Engineer: The target is a DUF3617 domain-containing protein from Ralstonia: MKLWWSGMVLAGLAGLAACAQAQALTPGLWEGQVSFSVNGKPVAVPDEQGRSRTSVMHTDCLAAKDTADVRSTFERSFARDMPGCRITRWSHTLGTLKVAVSCDGTHTGGAGTMEASGPLSSTRFDIAGTSHVQHPQFGPMTSGFRYQGRYLGACKS

The starting design is an 88-residue minibinder: GRLTREQQRALAEYAFKAAPIFQRFYRLFSGKPFSSRRLRRFRILFARAALEVVLEKAGDVDEEEIEENMEEIEEELDEVVEEHERRR

Predicted structure:
């Protein structure tokens, strides 16, 4: 009785385990594109040559250690650069990533939040987000970004 | 119009703190940080966008008003960076 149920359960759990895997990108060559805004007004971003553009494209070779667990990579970046900020939501369901961050403002002069979402798969992502800071003099300040990426193939060898 | 020095400082502080967050998304998977010069340039451009929003709330905006305020904001931004580096 239990033997044939055990086989069916293992097959089902394998399917569920695949759905529960950490969000990973395929390591290799990627093309990325980023843009920023403040209250809907585009912010120019300087490229490597010092040219300012409202949307910047770049290519990079992403290592396995940085792509195996997108959440861990993101957390390490925040712990290093923004110690007063913490992830308050992280979910990836039906191909859509949703992230929320809260910053206490101890070192910044104002508490803030960030929310971001969009499609993410092993070979492509398109994440857009906003941050919200209540500025004591200017009131609410909203910043925005969009970060897109697509896998291009193996890095040059 | 022209912002007060306190308001100009506040925009510089906002850009000092906010721009590195957005730089982080650019760097998330590349591992290449902005140089100090590139980060300063980005902060200035971020502050300019925020200034334009603030001035638009107050009325009509022209390029001369923006440039006059930005001269002061850039000086305030450099001072904010220096103060932060002294505390490290």
């Amino acid at each position: 009785m239990k033997l044939w149920w055990s086989g069916m359960v293992l097959a089902g759990l394998a399917g569920l385990a695949a759905c529960a895997q950490a969000q990973a990108l395929t390591p290799g060559l990627w093309e990325g594109q980023v843009s920023f805004s403040v209250n809907g007004k585009p912010v120019a971003v300087p490229d490597e040559q010092g040219r300012s553009r409202t949307s910047v494209m770049h290519t990079d070779c992403l290592a396995a250690k940085d792509t195996a667990d997108v959440r861990s990579t993101f957390e390490r970046s925040f712990a290093r650069d923004m110690p007063g900020c913490r992830i308050t939501r992280w979910s990836h369901t039906l191909g859509t990533l949703k992230v929320a961050v809260s910053c206490d403002g101890t070192h910044t002069g104002g508490a803030g939040t960030m929310e971001a979402s969009g499609p993410l798969s092993s070979t492509r992502f398109d994440i857009a987000g906003t941050s919200h800071v209540q500025h004591p003099q200017f009131g609410p300040m909203t910043s925005g970004f969009r970060y897109q990426g697509r896998y291009l193939g193996a890095c040059k060898s | 119009g022209r912002l007060t020095r306190e308001q100009q400082r506040a925009l510089a502080e906002y850009a000092f703190k906010a721009a590195p967050i957005f730089q982080r998304f650019y760097r998330l998977f590349s591992g290449k940080p902005f140089s100090s010069r590139r980060l300063r340039r980005f902060r200035i451009l971020f502050a300019r966008a925020a200034l334009e929003v603030v001035l638009e709330k107050a009325g009509d905006v022209d390029e001369e008003e923006i440039e006059e305020n930005m001269e002061e904001i850039e000086e305030e931004l450099d001072e904010v960076v220096e103060e932060h580096e002294r505390r490290r």

Where do they meet?

Analyst: All structures and binding effects here come from computation, not measurement. The binder lays two helices across the target's strands. Helix 1 covers hydrophobic target residues, including Phe36, Met114, Phe145 and Tyr147, and meets a target helix bearing Phe74 and Asp81. Helix 2 follows the target from Phe36 to Glu48.

Engineer: What happens with phenylalanine 22 to glutamate and arginine 27 to methionine in helix 1, plus glutamate 52 to valine in helix 2?

Analyst: Predicted affinity is about the same, so the start is kept. Position 22 gives up target Phe36 and Phe145 for a hydrogen bond to Ser143 and contact with Gly144. The other substitutions remove salt bridges to target Asp81 and Lys41. New packing elsewhere may compensate, but the contacts don't clearly explain the tolerance.

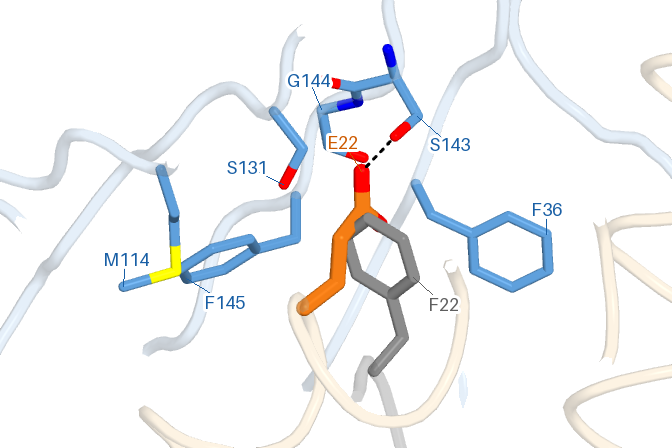
Phenylalanine 22 to glutamate near target Phe36, Ser143 and Phe145, with the old side chain gray, the new one orange and target residues blue. Here and below, any dashes link polar atoms that lie close in one sampled model; only those that persist from model to model count as bonds in the text.

Engineer: And lysine 17 to phenylalanine, in helix 1?

Analyst: The modelled interface holds steady, and the start remains the best design so far. Either side chain rests against target Thr108, so the ring finds no additional partner here.

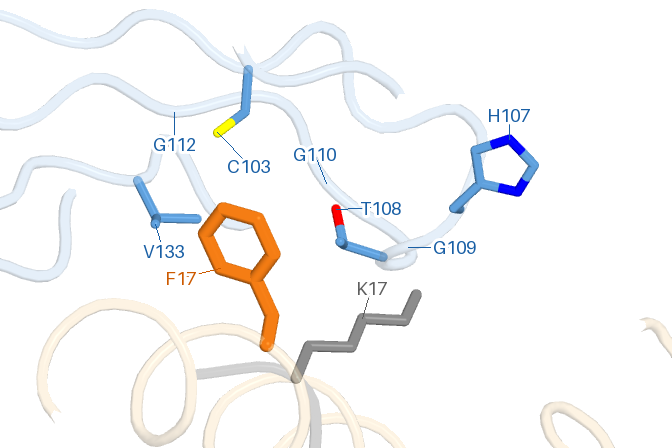
Lysine 17 to phenylalanine, with target His107, Thr108 and Val133.

Engineer: What about leucine 11 to valine, tyrosine 26 to arginine and glutamate 52 to isoleucine?

Analyst: This mutant is a poorer predicted binder and is dropped. In helix 1, Val11 retains target Phe138, but Arg26 loses the tyrosine's contacts with target Val34 and His58. Ile52 cannot form the salt bridge to target Lys41, and the binder shifts position. Replacing a packed ring with a charge may be costly, though no substitution is isolated.

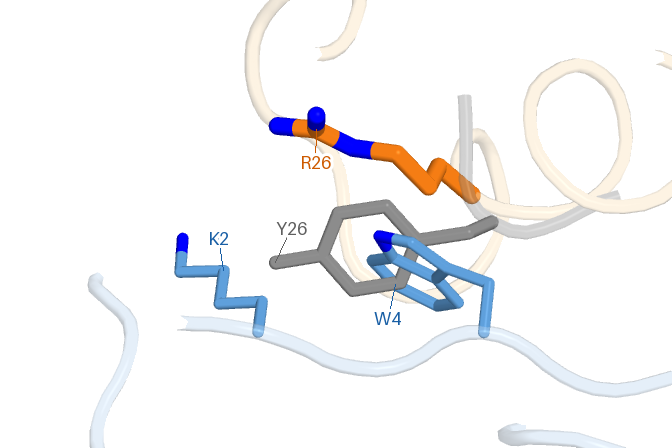
Tyrosine 26 to arginine, with the old binder overlaid on the new pose and target Lys2 and Trp4 drawn.

Engineer: How does phenylalanine 46 to isoleucine fare, in helix 2?

Analyst: Predicted affinity rises sharply, making this the best design so far. The phenylalanine lies against target Val38 and Val43, whereas isoleucine meets Phe36. Helix 1 adjusts too: binder Arg24, Phe25 and Tyr26 gain target Phe78, Ala116 and Tyr147, respectively, though a few other contacts go. The smaller, branched side chain plausibly lets both helices settle more snugly.

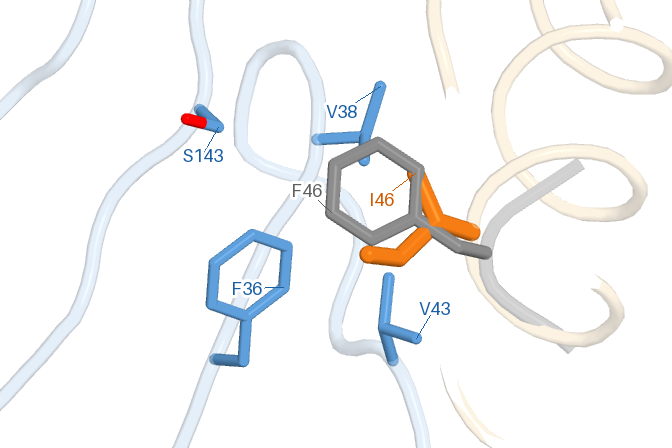
Phenylalanine 46 to isoleucine, beside target Phe36, Val38 and Val43.

Engineer: With Ile46 in place, what does lysine 17 to phenylalanine do?

Analyst: It gives a better predicted binder and is carried forward. Lysine here touches target Thr108, Gly109 and Gly110, while the ring touches His107 and Thr108. Binder Ala18 gains a backbone hydrogen bond to target Ser143, and binder Ala19 reaches target Phe36. Since this substitution is neutral in the starting design, its value seems to depend on how the helix is seated.

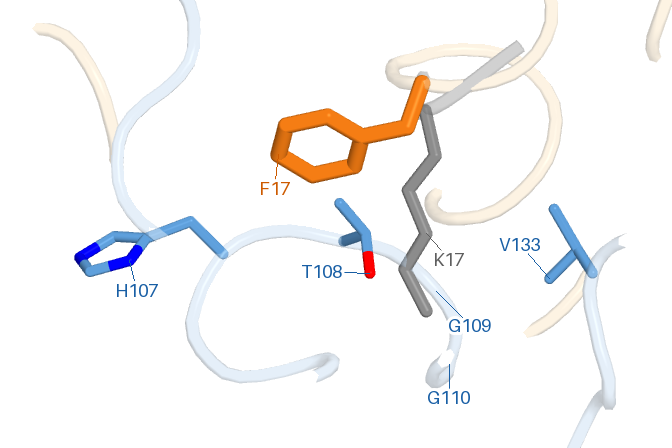
Lysine 17 to phenylalanine, alongside target His107, Thr108, Gly109 and Gly110.

Engineer: And alanine 50 to tyrosine, in helix 2?

Analyst: The modelled interface deteriorates, so alanine stays. It only grazes target Val38 and Met141, and tyrosine presses against both. However, helix 1 loses contacts, including binder Arg24's hydrogen bond to target Ser77. Added bulk here may disturb the fit elsewhere.

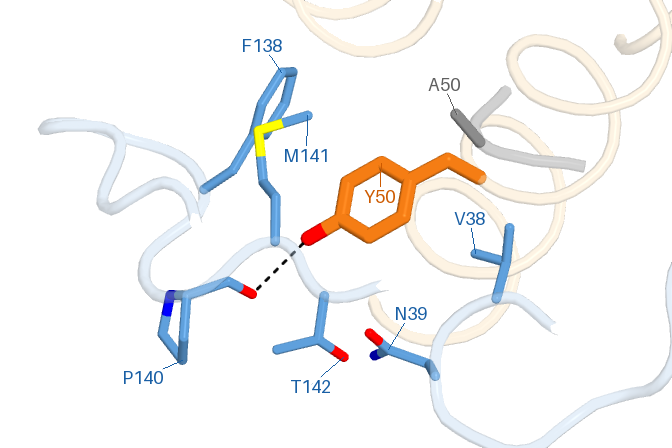
Alanine 50 to tyrosine, among target Val38, Phe138 and Met141.

Engineer: What comes of phenylalanine 25 to methionine, in helix 1?

Analyst: Predicted affinity falls steeply, and Phe25 is retained. Its ring sits among target Phe74, Leu97, Ala116, Ile127, Phe145 and Tyr147, of which methionine keeps only Phe74 and Phe145. Both side chains are hydrophobic, which suggests that this pocket needs the breadth and rigidity of a ring.

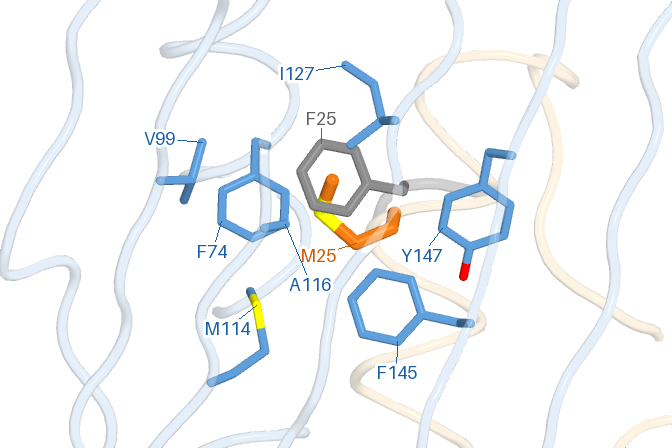
Phenylalanine 25 to methionine, with target Phe74, Ala116, Ile127, Phe145 and Tyr147.

Engineer: How about valine 53 to serine, in helix 2?

Analyst: By the model, this mutant is about as likely to bind, and it isn't adopted. Serine keeps valine's contact with target Asn39 and adds a hydrogen bond to it, while binder Glu52 loses its salt bridge to target Lys41. The gains and losses may cancel.

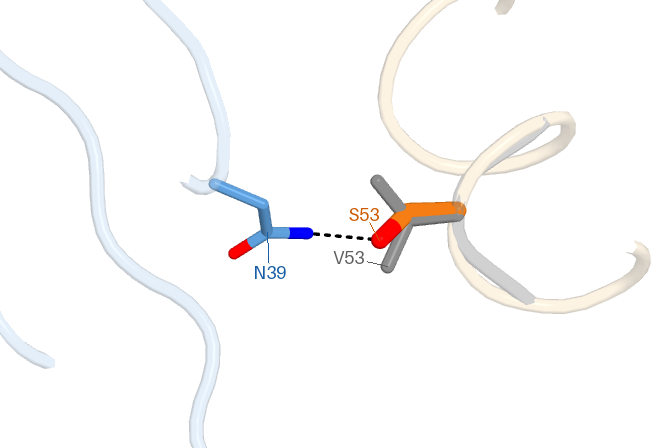
Valine 53 to serine, next to target Asn39.

Engineer: Suppose we combine serine 30 to asparagine, arginine 41 to glutamate and leucine 45 to asparagine?

Analyst: That is a far poorer predicted binder, and none is kept. At the end of helix 1, Asn30 retains target Asp60 and adds a hydrogen bond to His58. In helix 2, Glu41 loses arginine's hydrogen bond to the backbone of target Gly50, and Asn45 trades packing against target Ala44 for a backbone hydrogen bond. Polar groups must shed water to pair up, so the new bonds may not repay the losses. The blame can't be apportioned.

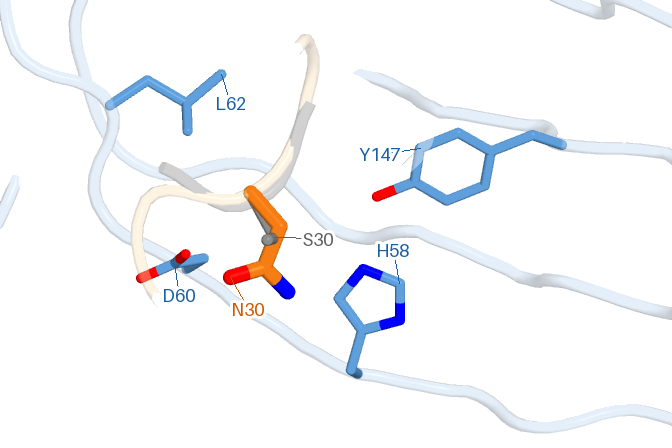
Serine 30 to asparagine, near target His58 and Asp60.

Engineer: What does phenylalanine 22 to tryptophan do?

Analyst: It makes binding less likely, by the model, so Phe22 stays. Tryptophan still meets target Val34, Phe36 and Phe145 but loses Tyr147, and binder Arg41 loses its hydrogen bond to target Gly50. Since the smaller glutamate is tolerated in an earlier combination, excess bulk is a plausible cause.

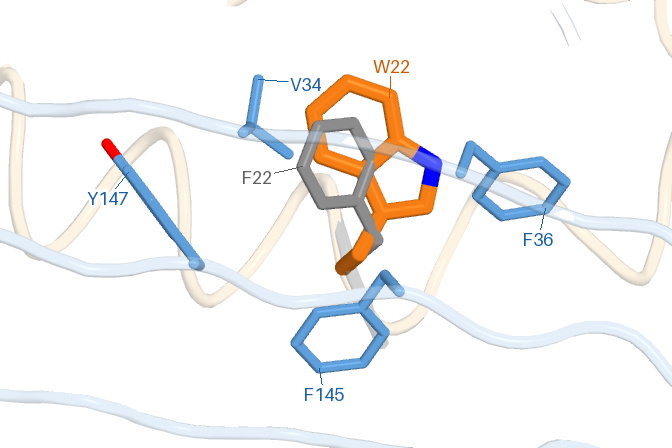
Phenylalanine 22 to tryptophan, among target Val34, Phe36, Phe145 and Tyr147.

Engineer: And tyrosine 26 to leucine?

Analyst: The modelled interface deteriorates badly, and tyrosine is kept. Leucine holds target Tyr147 and picks up Val34 but loses His58, while the contacts made by binder Ala18 and Ala19 disappear. Arginine here also loses target His58, so the tyrosine's reach to that residue may matter.

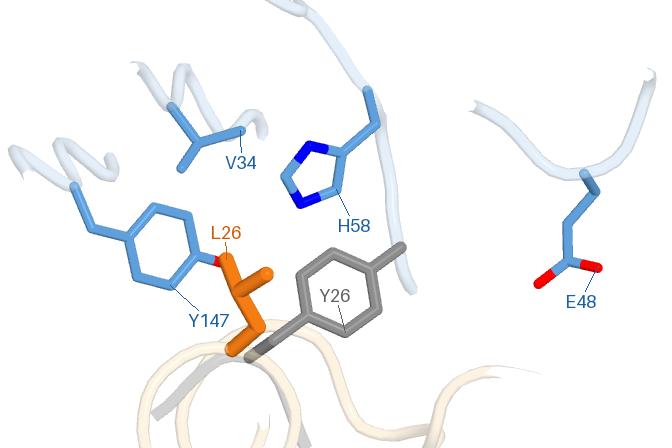
Tyrosine 26 to leucine, with target Val34, His58 and Tyr147.

Engineer: What about phenylalanine 29 to leucine, near the end of helix 1?

Analyst: Predicted affinity falls, so the best design so far stands. Leucine keeps target Phe125 and Tyr147 and gains Trp30, but no longer reaches the target's Leu25, Leu120 or Ile127. It probably fills this hydrophobic patch less completely.

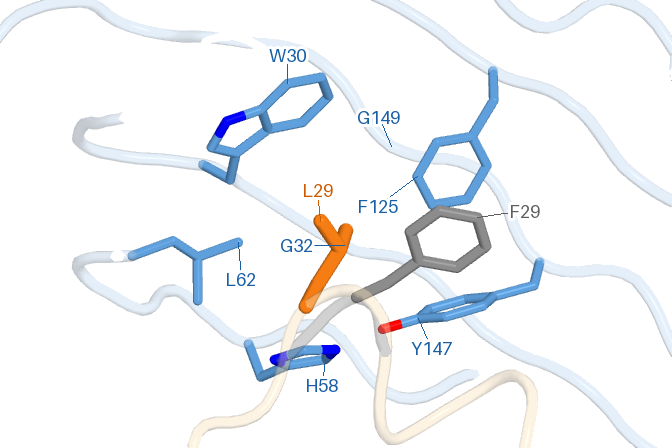
Phenylalanine 29 to leucine, beside target Trp30, Phe125 and Tyr147.

Engineer: How does arginine 27 to glutamine fare?

Analyst: Predicted affinity hardly moves, and arginine stays. Glutamine removes a positive charge near target Arg80 but only brushes Ser77, Arg80 and Asp81. Together with the earlier methionine mutant, this suggests the position contributes little.

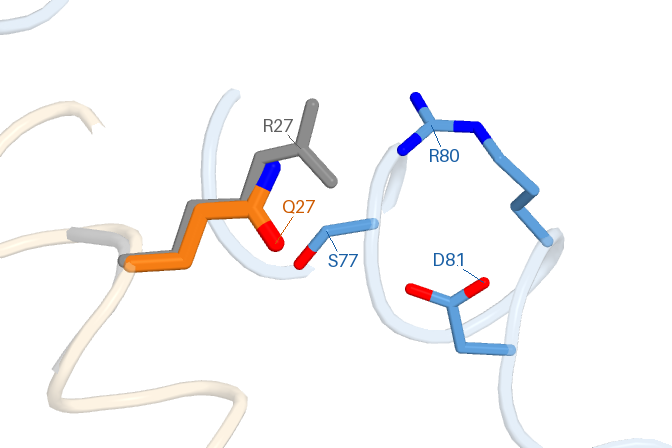
Arginine 27 to glutamine, near target Ser77, Arg80 and Asp81.

Engineer: And histidine 84 to arginine, in helix 3?

Analyst: It is an equivalent predicted binder and isn't carried forward. Both side chains make only glancing contact with target His107, as suits a peripheral position.

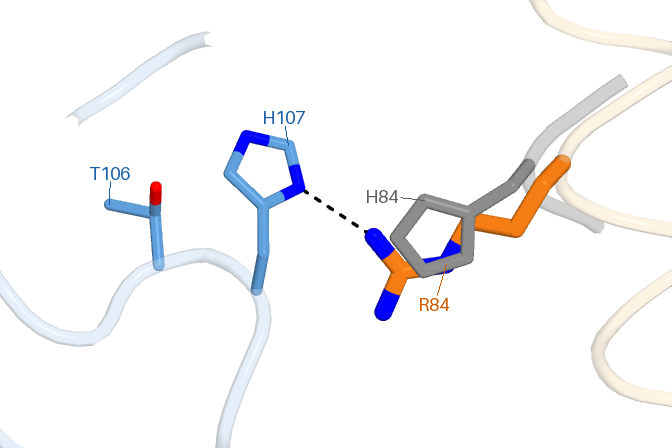
Histidine 84 to arginine, with target Thr106 and His107.

Engineer: What happens with tyrosine 14 to phenylalanine, proline 20 to glycine and valine 53 to aspartate?

Analyst: The modelled interface improves, and all three enter the best design so far. In helix 1, Phe14 keeps target Val38, Val133 and Met141 and adds Thr142 and Ser143. Gly20 has less contact with target Met82 than proline does, while binder Phe17 now reaches that methionine. Asp53 adds a hydrogen bond to target Asn39 and a salt bridge to Lys41. Shedding a hydroxyl in nonpolar surroundings, removing a mid-helix proline and pairing charges could each help, but none is isolated.

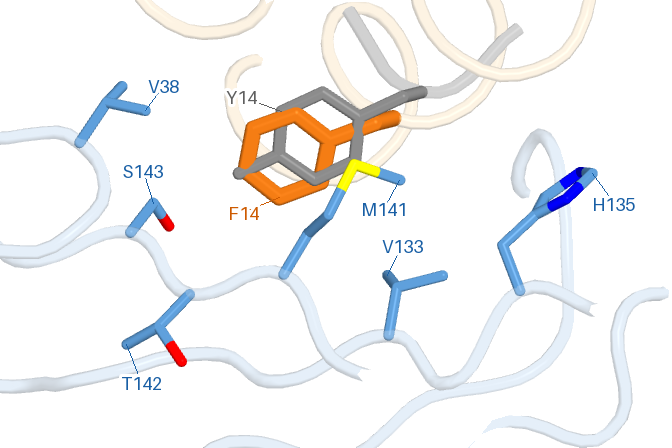
Tyrosine 14 to phenylalanine, among target Val38, Val133, Met141 and Ser143.

Engineer: How about phenylalanine 17 to threonine, phenylalanine 22 to methionine and phenylalanine 42 to leucine?

Analyst: This mutant is less likely to bind, by the model, and is set aside. Thr17 hydrogen-bonds to the backbone of target Gly109 but abandons the ring's packing with Met82, Cys103, Thr108, Gly112 and Val133. Binder Met22 keeps the same partners, whereas Leu42 in helix 2 loses target Phe36 and Val45. The contacts point toward positions 17 and 42 without proving either responsible.

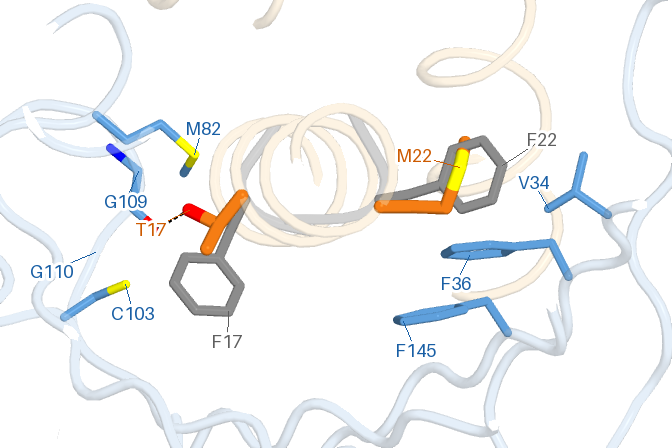
Phenylalanine 17 to threonine and phenylalanine 22 to methionine, with target Phe36, Met82, Gly109 and Phe145.

Engineer: And phenylalanine 16 to tryptophan, arginine 24 to proline and glutamate 56 to arginine?

Analyst: Predicted affinity is roughly unchanged, so none is adopted. In helix 1, position 16 moves from target Thr108 to Met82. Pro24 keeps most of arginine's packing but loses its hydrogen bond to target Ser77 and salt bridge to Asp81. In helix 2, Arg56 puts a like charge beside target Lys41 in place of a salt bridge. Despite some added packing, the contacts don't explain why this costs so little.

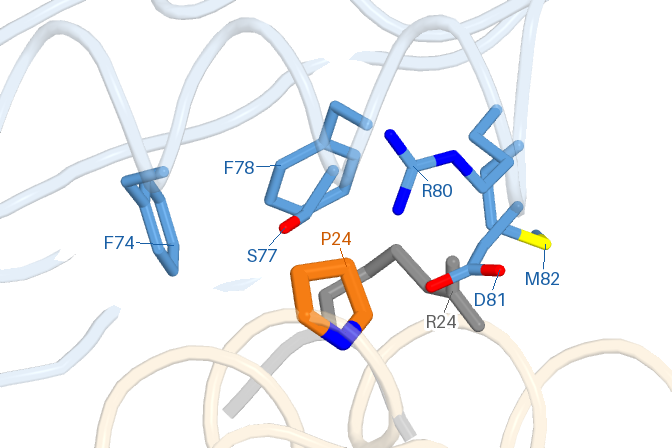
Arginine 24 to proline, beside target Phe74, Ser77, Phe78 and Asp81.

Engineer: Which design is best overall?

Analyst: The one carrying Phe14, Phe17, Gly20, Ile46 and Asp53. It is a far better predicted binder than the start, with a confidently modelled interface: GRLTREQQRALAEFAFFAAGIFQRFYRLFSGKPFSSRRLRRFRILIARAALEDVLEKAGDVDEEEIEENMEEIEEELDEVVEEHERRR

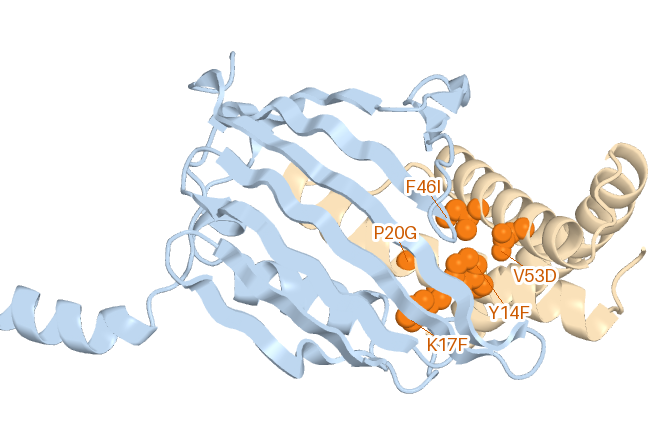
The whole final complex, with the target pale blue, the binder pale orange and side chains that differ from the start as orange spheres.

Engineer: So what does this target want from a binder?

Analyst: The predictions favor an aromatic face on helix 1: Phe25 in the pocket around target Phe74 and Phe145, Tyr26 reaching target His58, and Phe29 against target Phe125 and Ile127. On helix 2 they favor a compact, branched hydrophobe at 46, facing target Phe36. With that isoleucine present, phenylalanine at 17 helps beside target Thr108.

Support for binder Phe14, Gly20 and an acidic residue at 53 near target Lys41 comes only from combined substitutions, as does the case for keeping binder Arg41, Phe42 and Leu45. Positions 27 and 84 look tolerant. The predictions argue against bulkier rings at 22 or 50, against replacing the rings at 25, 26 or 29 with aliphatic side chains, and against assuming that a new hydrogen bond will make up for lost packing.